A tryptophan on a helix of the target marks the site, next to a strand whose backbone is open to pairing with another protein. The target is an FeS cluster biogenesis domain-containing protein from Paenibacillus, possibly a single domain of it, and the binder is a 94-residue minibinder.

Target sequence: MKINVEPAVAQWYIDEMGLKHGDQLHIFVRLGGCGSVQPGMSLGITKEPSEAPRLKQVSEGIEFYMLEDQLWYLENKSLSLQFNEKEEGVGFYVS

Starting binder: GVEKIANLLIKEFKGEVEEIAIDMFERMGQTIIVIEILFKDGTELMYLVQPKGERLKVTSNDSKDKERLLIVAKVAQKYFGLSDDNNLELVSQN

Predicted starting complex, target first:
């Protein structure tokens, strides 16, 4: 189980969110109030430092991470952030 | 999925987004999208996106939010493949 972030995706977030070398980008999911949110229907992205236990990858000097207590969301699969030229944007893939 | 909306909003807000969270629900056959954005100026806004057929209702939780609400609404239109502004309803309320 890994997080894979293509360099082009990391550069996109640097440009679009104004990130600096050494910044951390937290990828998270939110649980619904009554547990009705299904996997793939929730996403959060925040520029937020953390030293907590986490699954991470550094790409272009930016650390992309998910906290360990949310990895159940990946169902033992890997998260890949890829630049999709056909859709001209960043895609998130779990495989 | 919801990452497309999140990334389009990050782009369209041109560096203003500090945090974004999106939840998509289906209740009684209706899609509801809740979007929360923390902007770098410290402003926090919540949006409700309610598509119904060709119509789209987008609500901001701030009665004075007009420019940012329009940006969210145009991104939502693009996400749902809609383009007719006559079917767009914008609501800003506390």
């Amino acid at each position: 189980m890994k997080i894979n972030v293509e360099p082009a995706v990391a550069q996109w977030y640097i440009d679009e969110m104004g990130l600096k070398h050494g910044d951390q980008l937290h990828i998270f999911v939110r649980l619904g109030g009554c547990g009705s949110v299904q996997p793939g229907m929730s996403l959060g992205i925040t520029k937020e430092p953390s030293e907590a236990p986490r699954l991470k990858q550094v790409s272009e000097g930016i650390e992309f991470y998910m906290l360990e207590d949310q990895l159940w969301y990946l169902e033992n699969k890997s998260l890949s952030l890829q630049f999709n030229e056909k859709e001209e944007g960043v895609g998130f893939y779990v495989s | 999925g919801v990452e497309k909306i999140a990334n389009l909003l990050i782009k369209e807000f041109k560096g203003e987004v500090e945090e974004i969270a999106i939840d998509m629900f289906e209740r009684m056959g209706q899609t509801i999208i809740v979007i929360e954005i923390l902007f770098k100026d410290g402003t926090e806004l919540m949006y409700l996106v309610q598509p119904k057929g060709e119509r789209l209702k987008v609500t901001s939780n701030d009665s004075k939010d007009k420019e940012r609400l329009l940006i969210v609404a145009k991104v939502a239109q693009k996400y749902f493949g809609l383009s007719d502004d006559n079917n767009l309803e914008l609501v800003s309320q506390n």

All structures and effects on binding described here are a prediction model's estimates, and none has been measured.

The binder's first helix lies against that tryptophan, W12, and its N7 donates a hydrogen bond to the backbone of target V90. The binder's first strand runs along the target's, with backbone hydrogen bonds joining binder E18, I20, I22 and M24 to target K47, I45, L43 and M41, respectively. Each design is made from the best one so far, called the reference, and compared with it. The starting binder is the first reference.

The first design carries E18K. The original glutamate, on the binder's first strand, pairs through its backbone with target K47 and rests against that lysine. The design ranks far lower. The binder slips, K18 has no stable partner, and the salt bridge from binder K4 to target E87 disappears. Repulsion between the lysines may contribute in this setting, though the contacts do not establish it.

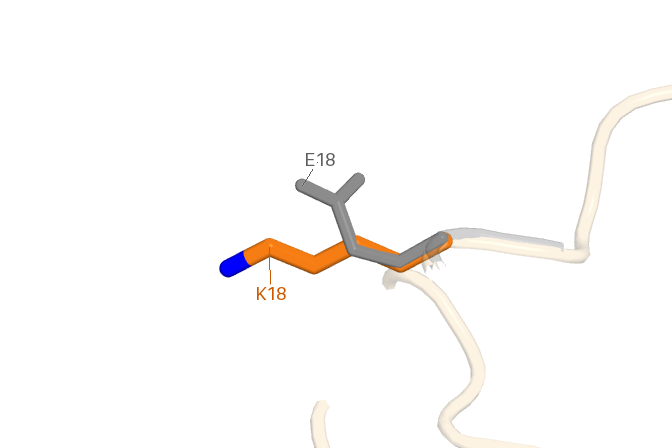
E18K with the earlier binder overlaid on the new pose; in the close-ups, old side chains are gray, new ones orange and any target residues blue. These views use one predicted model apiece and draw its polar contacts as dashes; the text goes by what most predictions agree on, which may be fewer bonds.

K4L, K11A and V17A are made together. On the first helix, K4 forms its salt bridge with target E87 and K11 leans on target E16, while loop residue V17 grazes target M17. This design comes out behind in the prediction. The binder sits differently, and none of the new residues keeps a contact. Removing positive charge from an acidic neighborhood is a plausible cause, but no substitution is isolated.

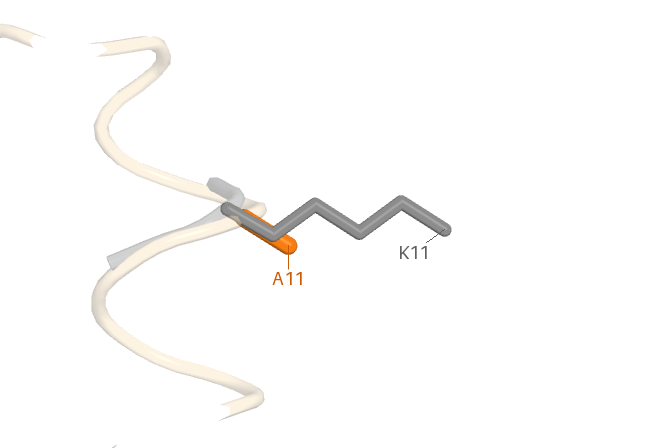
K11A, with the earlier binder overlaid on the new pose.

E18L puts a hydrophobic side chain in place of the glutamate beside target K47. The predicted effect is strongly negative. The binder adopts another orientation, with L18 out of contact. Leucine could form the same backbone hydrogen bond, so its side chain presumably suits this end of the strand poorly.

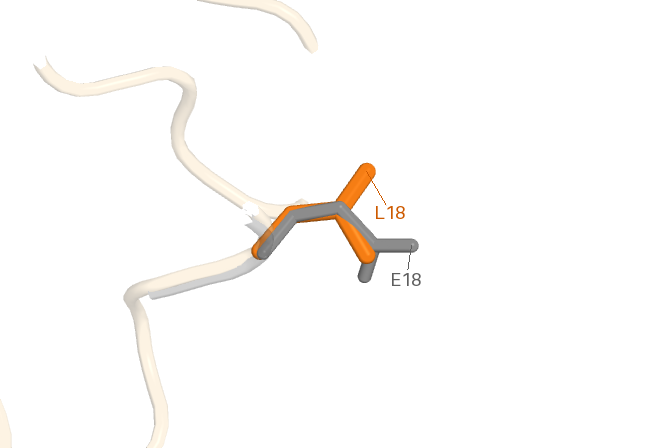
E18L, with the earlier binder overlaid on the new pose.

E18D keeps the charge next to target K47 and shortens the side chain by one carbon. It ranks far below the reference. The binder again docks differently, and D18 has no lasting contact. Negative charge alone is evidently insufficient, and aspartate's shorter reach or weaker preference for strands may matter.

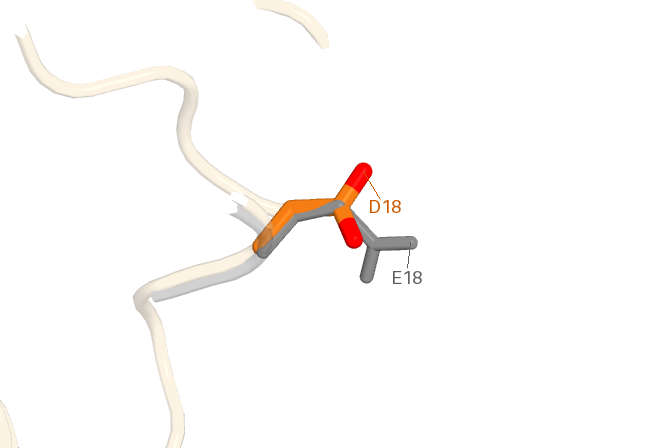
E18D, with the earlier binder overlaid on the new pose.

Another design combines I20K, E36D and K40R. I20 pairs with target I45, E36 on the second strand forms a salt bridge with target R30, and loop residue K40 hydrogen-bonds to the backbone of target M17. The combination comes out far behind, and the model cannot place the binder with confidence. A charge amid the paired strands is a reasonable suspect, although the other substitutions may share the blame.

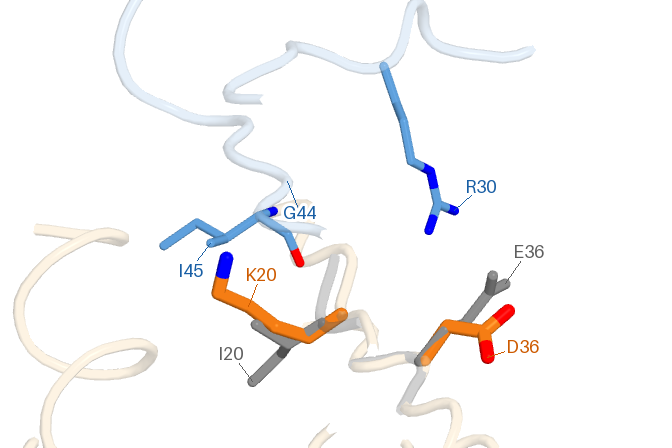
I20K and E36D overlaid on the earlier design's pose, with target R30, G44 and I45.

K11E reverses the charge of the helix residue that rests on target E16. The design ranks much lower. E11 finds no partner, and the binding arrangement changes. With target E16, E87 and E88 all part of the site, another carboxylate is probably unwelcome.

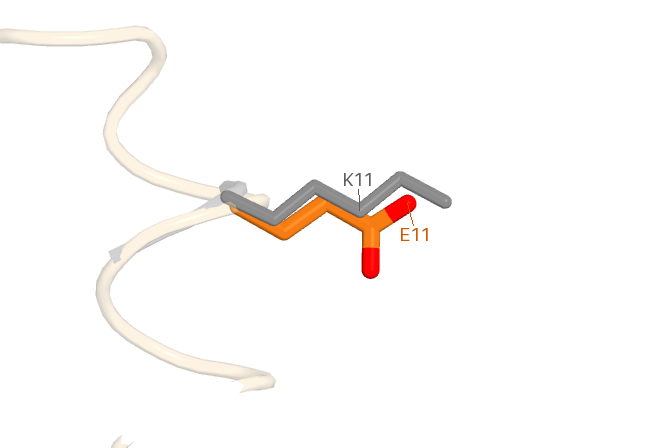
K11E, with the earlier binder overlaid on the new pose.

Q77M replaces a glutamine on the binder's second helix that has no regular contact with the target. The predicted effect is large and negative, leaving no reliable model of the complex. The contacts do not explain this, and an influence on the binder's own fold is only a guess.

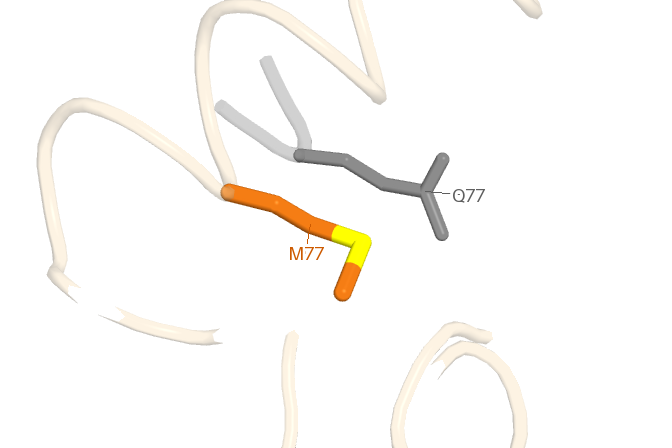
The Q77M substitution on the binder.

I20V, A21S and I22T alter the middle of the first strand, where the isoleucines pair with target I45 and L43 and the alanine nestles against target F28 and R30. The design falls far behind in the prediction. All three positions disengage as the binder settles elsewhere. A smaller, more polar stretch may support the pairing less well, but the individual effects cannot be separated.

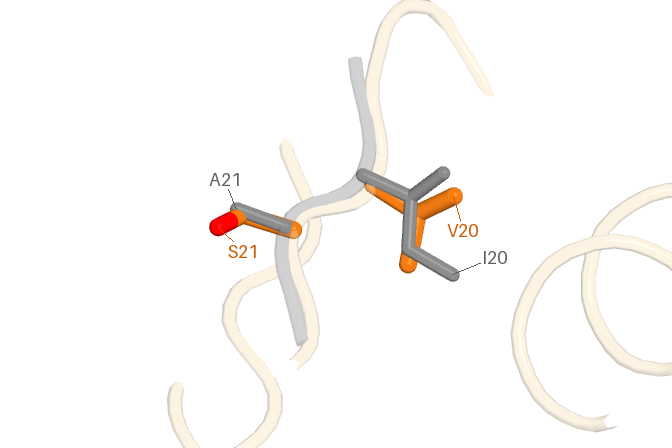
A21S and I20V, with the earlier binder overlaid on the new pose.

K40Y exchanges the loop lysine, a hydrogen-bond donor to the backbone of target M17, for tyrosine. This design ranks higher and becomes the reference. Y40 preserves the bond to M17 and also lies against target K47. The likely advantage is that tyrosine's hydroxyl serves the backbone while its neutral ring covers the hydrocarbon part of the target lysine.

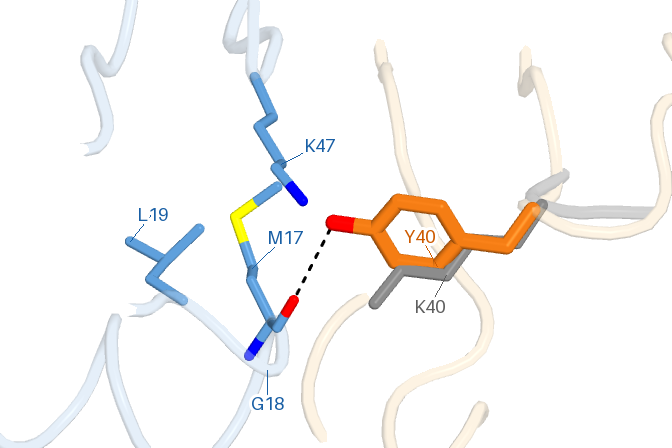
K40Y with target M17, G18, L19 and K47.

With Y40 in place, E18Y, E19L and D23S are introduced. E18 pairs with target K47, E19 touches and hydrogen-bonds to target T46, and D23 lies against target R30 while bonding to target S42. The predicted effect is strongly negative. In the rearranged complex Y18 is unengaged, L19 meets target V37, and S23 only brushes target P39. Losing the polar link to T46 may be part of the cause.

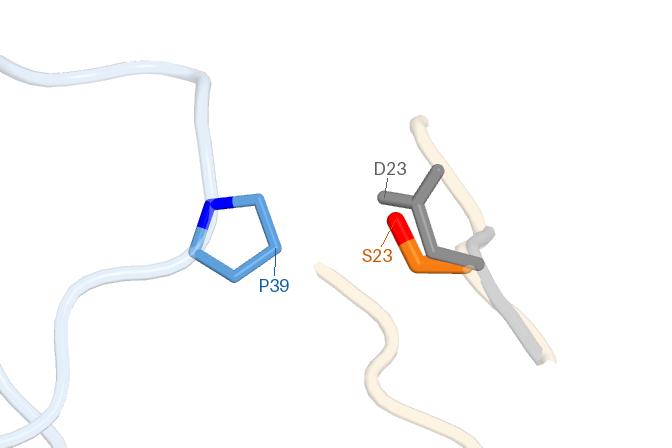
D23S and target P39, with the earlier binder overlaid on the new pose.

K11Q swaps the lysine beside target E16 for a long, polar but neutral residue. The design ranks far lower. Q11 makes no persistent contact, and the binder shifts enough for its V2 to leave target G40 and M41. Since neutralizing this position is damaging, as reversing its charge is, the positive charge itself probably helps locate the helix.

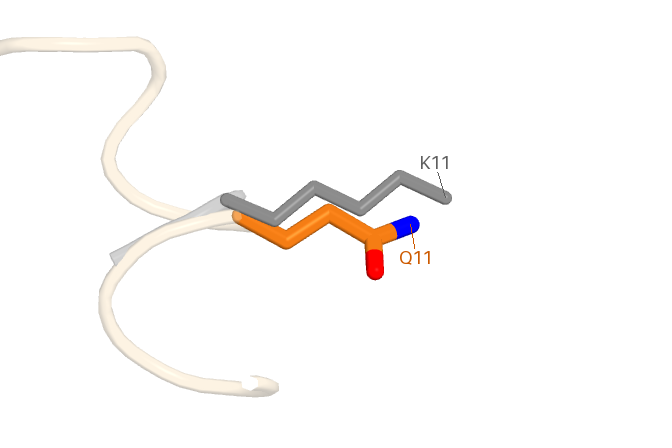
K11Q, with the earlier binder overlaid on the new pose.

Y40W enlarges the aromatic residue that bridges target M17 and K47. It comes out far behind the reference. W40 holds neither partner, and the binder takes up a different position. Tryptophan's bulkier ring, which lacks a hydroxyl at its tip, probably cannot reproduce the tyrosine's geometry.

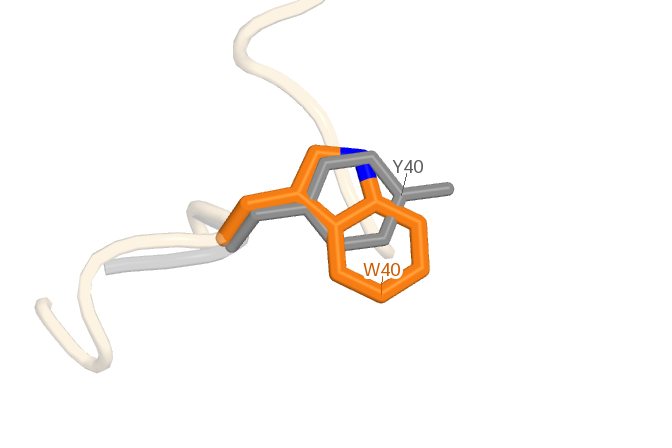
Y40W, with the earlier binder overlaid on the new pose.

I20L replaces the residue paired with target I45 by its isomer. The predicted effect is sharply negative, and no dependable binding arrangement emerges. Hydrophobicity is essentially unchanged, so shape is the likelier issue. Isoleucine branches next to the backbone, which favors a strand and may hold this one in its pairing conformation.

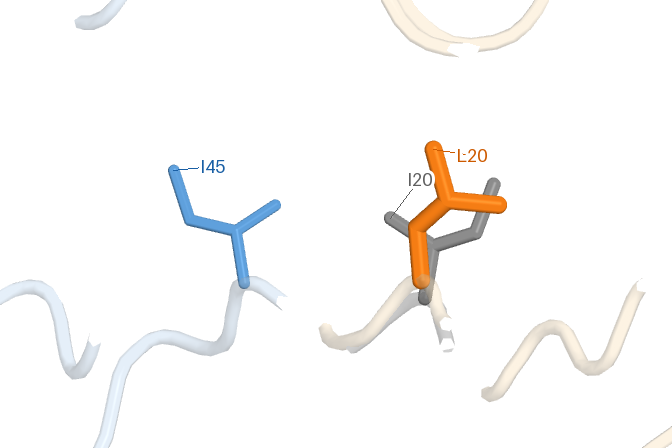
I20L with target I45.

K11V, A21G and E36K come as a group. They replace the lysine against target E16, the alanine against target F28 and R30, and the glutamate that forms a salt bridge with R30. The design ranks much lower. The binder is reoriented and none of these positions stays in contact. Each substitution has a possible cost: valine removes a useful charge, glycine loosens a strand, and lysine may repel R30.

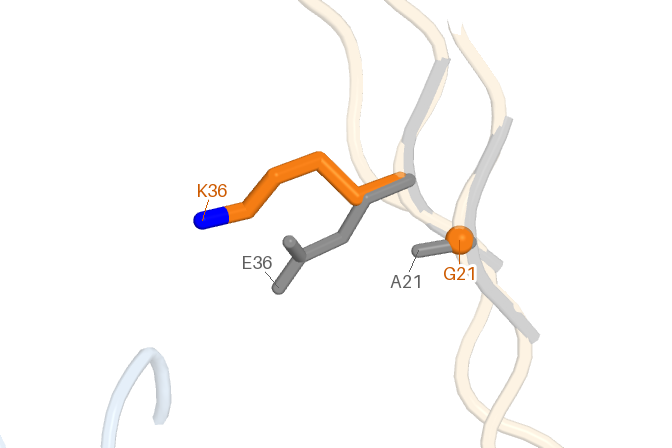
E36K and A21G, with the earlier binder overlaid on the new pose.

E19L, A21S and Y40T change the residues that meet, in order, target T46, target F28 and R30, and target M17 and K47. Together they come out far behind in the prediction. The binder docks another way, with all three new side chains unengaged. Leucine cannot hydrogen-bond through its side chain and threonine is probably too short to replace tyrosine, though neither is tested alone.

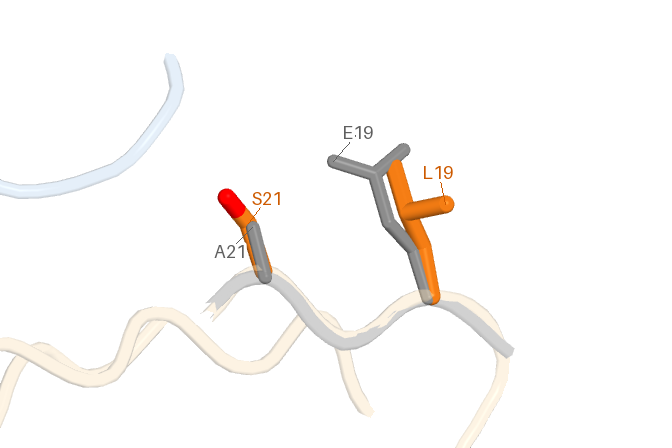
A21S and E19L, with the earlier binder overlaid on the new pose.

N7Q, I22M and D23E each extend a side chain's reach. N7 sits against target W12 and bonds to target Y13 and the V90 backbone, I22 pairs with target L43, and D23 engages target R30 and S42. The design ranks far lower, and the binder's placement becomes uncertain. Glutamine may overshoot the asparagine's partners, or methionine may weaken the strand, but the cause is unresolved.

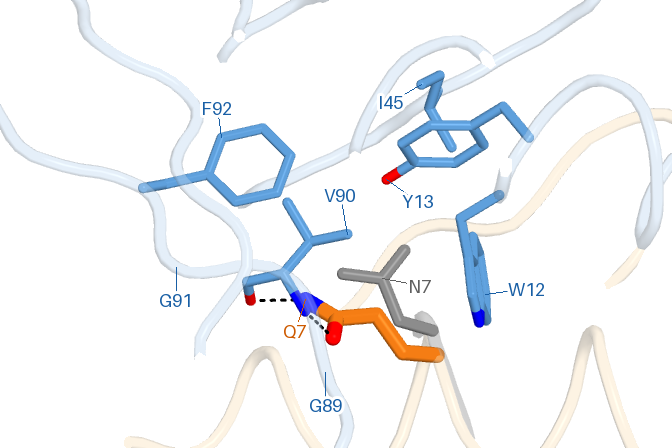
N7Q among target W12, Y13, I45, G89, V90, G91 and F92.

E18K, E19S and D23E are combined on the first strand, where the existing residues contact target K47, target T46, and target R30 and S42, respectively. The design comes out ahead in the prediction and is carried forward as the reference. K18 retains the backbone pairing with K47, S19 still touches and hydrogen-bonds to T46, and E23 only skims target M41 and S42. Binder N7 gains contact with target G89 and V90, while binder V2 loses target G40 and S42.

No single substitution can take the credit. E18K alone is strongly unfavorable in the starting binder, yet here it is accommodated alongside S19, E23 and Y40. Its effect apparently depends on its neighbors, so a simple rule against positive charge near target K47 does not hold.

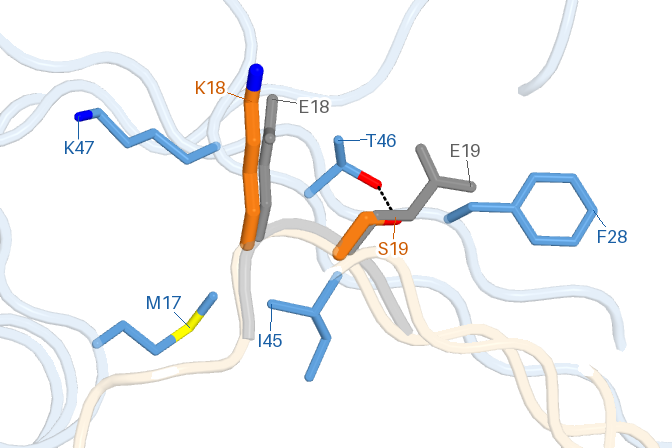
E18K and E19S with target M17, F28, I45, T46 and K47.

N7F replaces the asparagine that lies against target W12, G89 and V90 and bonds to the V90 backbone. The predicted effect is strongly negative. F7 touches those same residues and target E88, and binder V2, K4 and A21 pick up contacts too, but the hydrogen bond to V90 is gone. Added contact seemingly cannot compensate for covering a backbone polar group without giving it a partner.

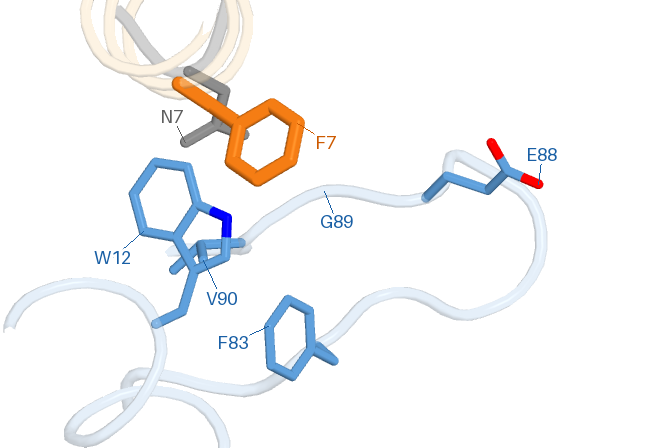
N7F with target W12, F83, E88, G89 and V90.

I22V trims a methyl group from the residue paired with target L43. The design ranks about level with the reference, which is retained. V22 makes the same backbone hydrogen bond, probably because valine keeps the branched, strand-favoring shape.

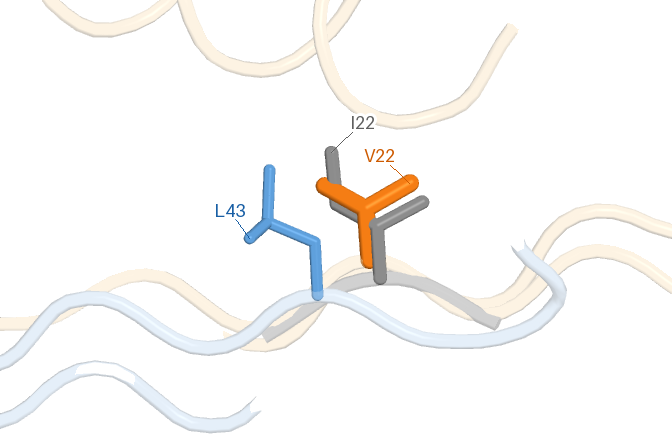
I22V with target L43.

The best design overall carries K40Y together with E18K, E19S and D23E. It ranks far higher than the starting binder, and its interface is predicted with confidence.

Final binder: GVEKIANLLIKEFKGEVKSIAIEMFERMGQTIIVIEILFYDGTELMYLVQPKGERLKVTSNDSKDKERLLIVAKVAQKYFGLSDDNNLELVSQN

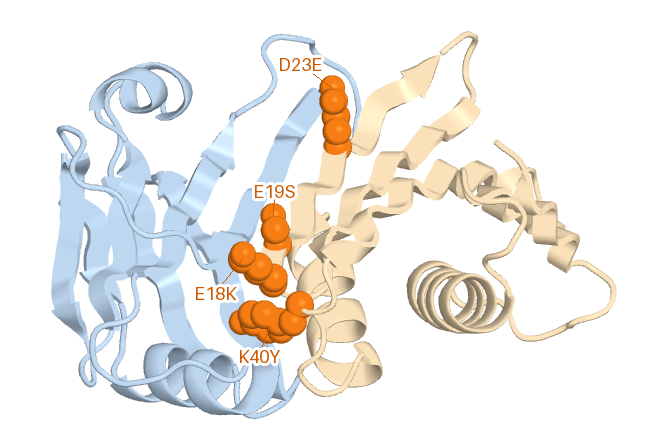
The final complex, with the target pale blue, the binder pale orange and the side chains that differ from the start as orange spheres.

The predictions favor a binder strand that pairs through positions 18, 20, 22 and 24 with target K47, I45, L43 and M41. Branched hydrophobic residues suit its middle: isoleucine at 20, and isoleucine or valine at 22. Position 19 is served by a side chain that can hydrogen-bond to target T46, while 18 is best judged together with its neighbors. In the loop, tyrosine at 40 is preferred, linking the backbone of target M17 with K47.

On the helix, the predictions favor asparagine at 7, beside target W12 and bonded to the V90 backbone, and lysine at 11, which forms a salt bridge with target E88 in the final model. Binder V2 and I10 supply nonpolar contact, V2 with target M41 and L43, and I10 with target W12 and M17. The substitutions to avoid are those that trade a well-placed hydrogen bond for bulk, as at 7 and 40, or remove the positive charge at 11. Even a change as mild as I20L, or one away from the interface such as Q77M, can undo the modelled complex.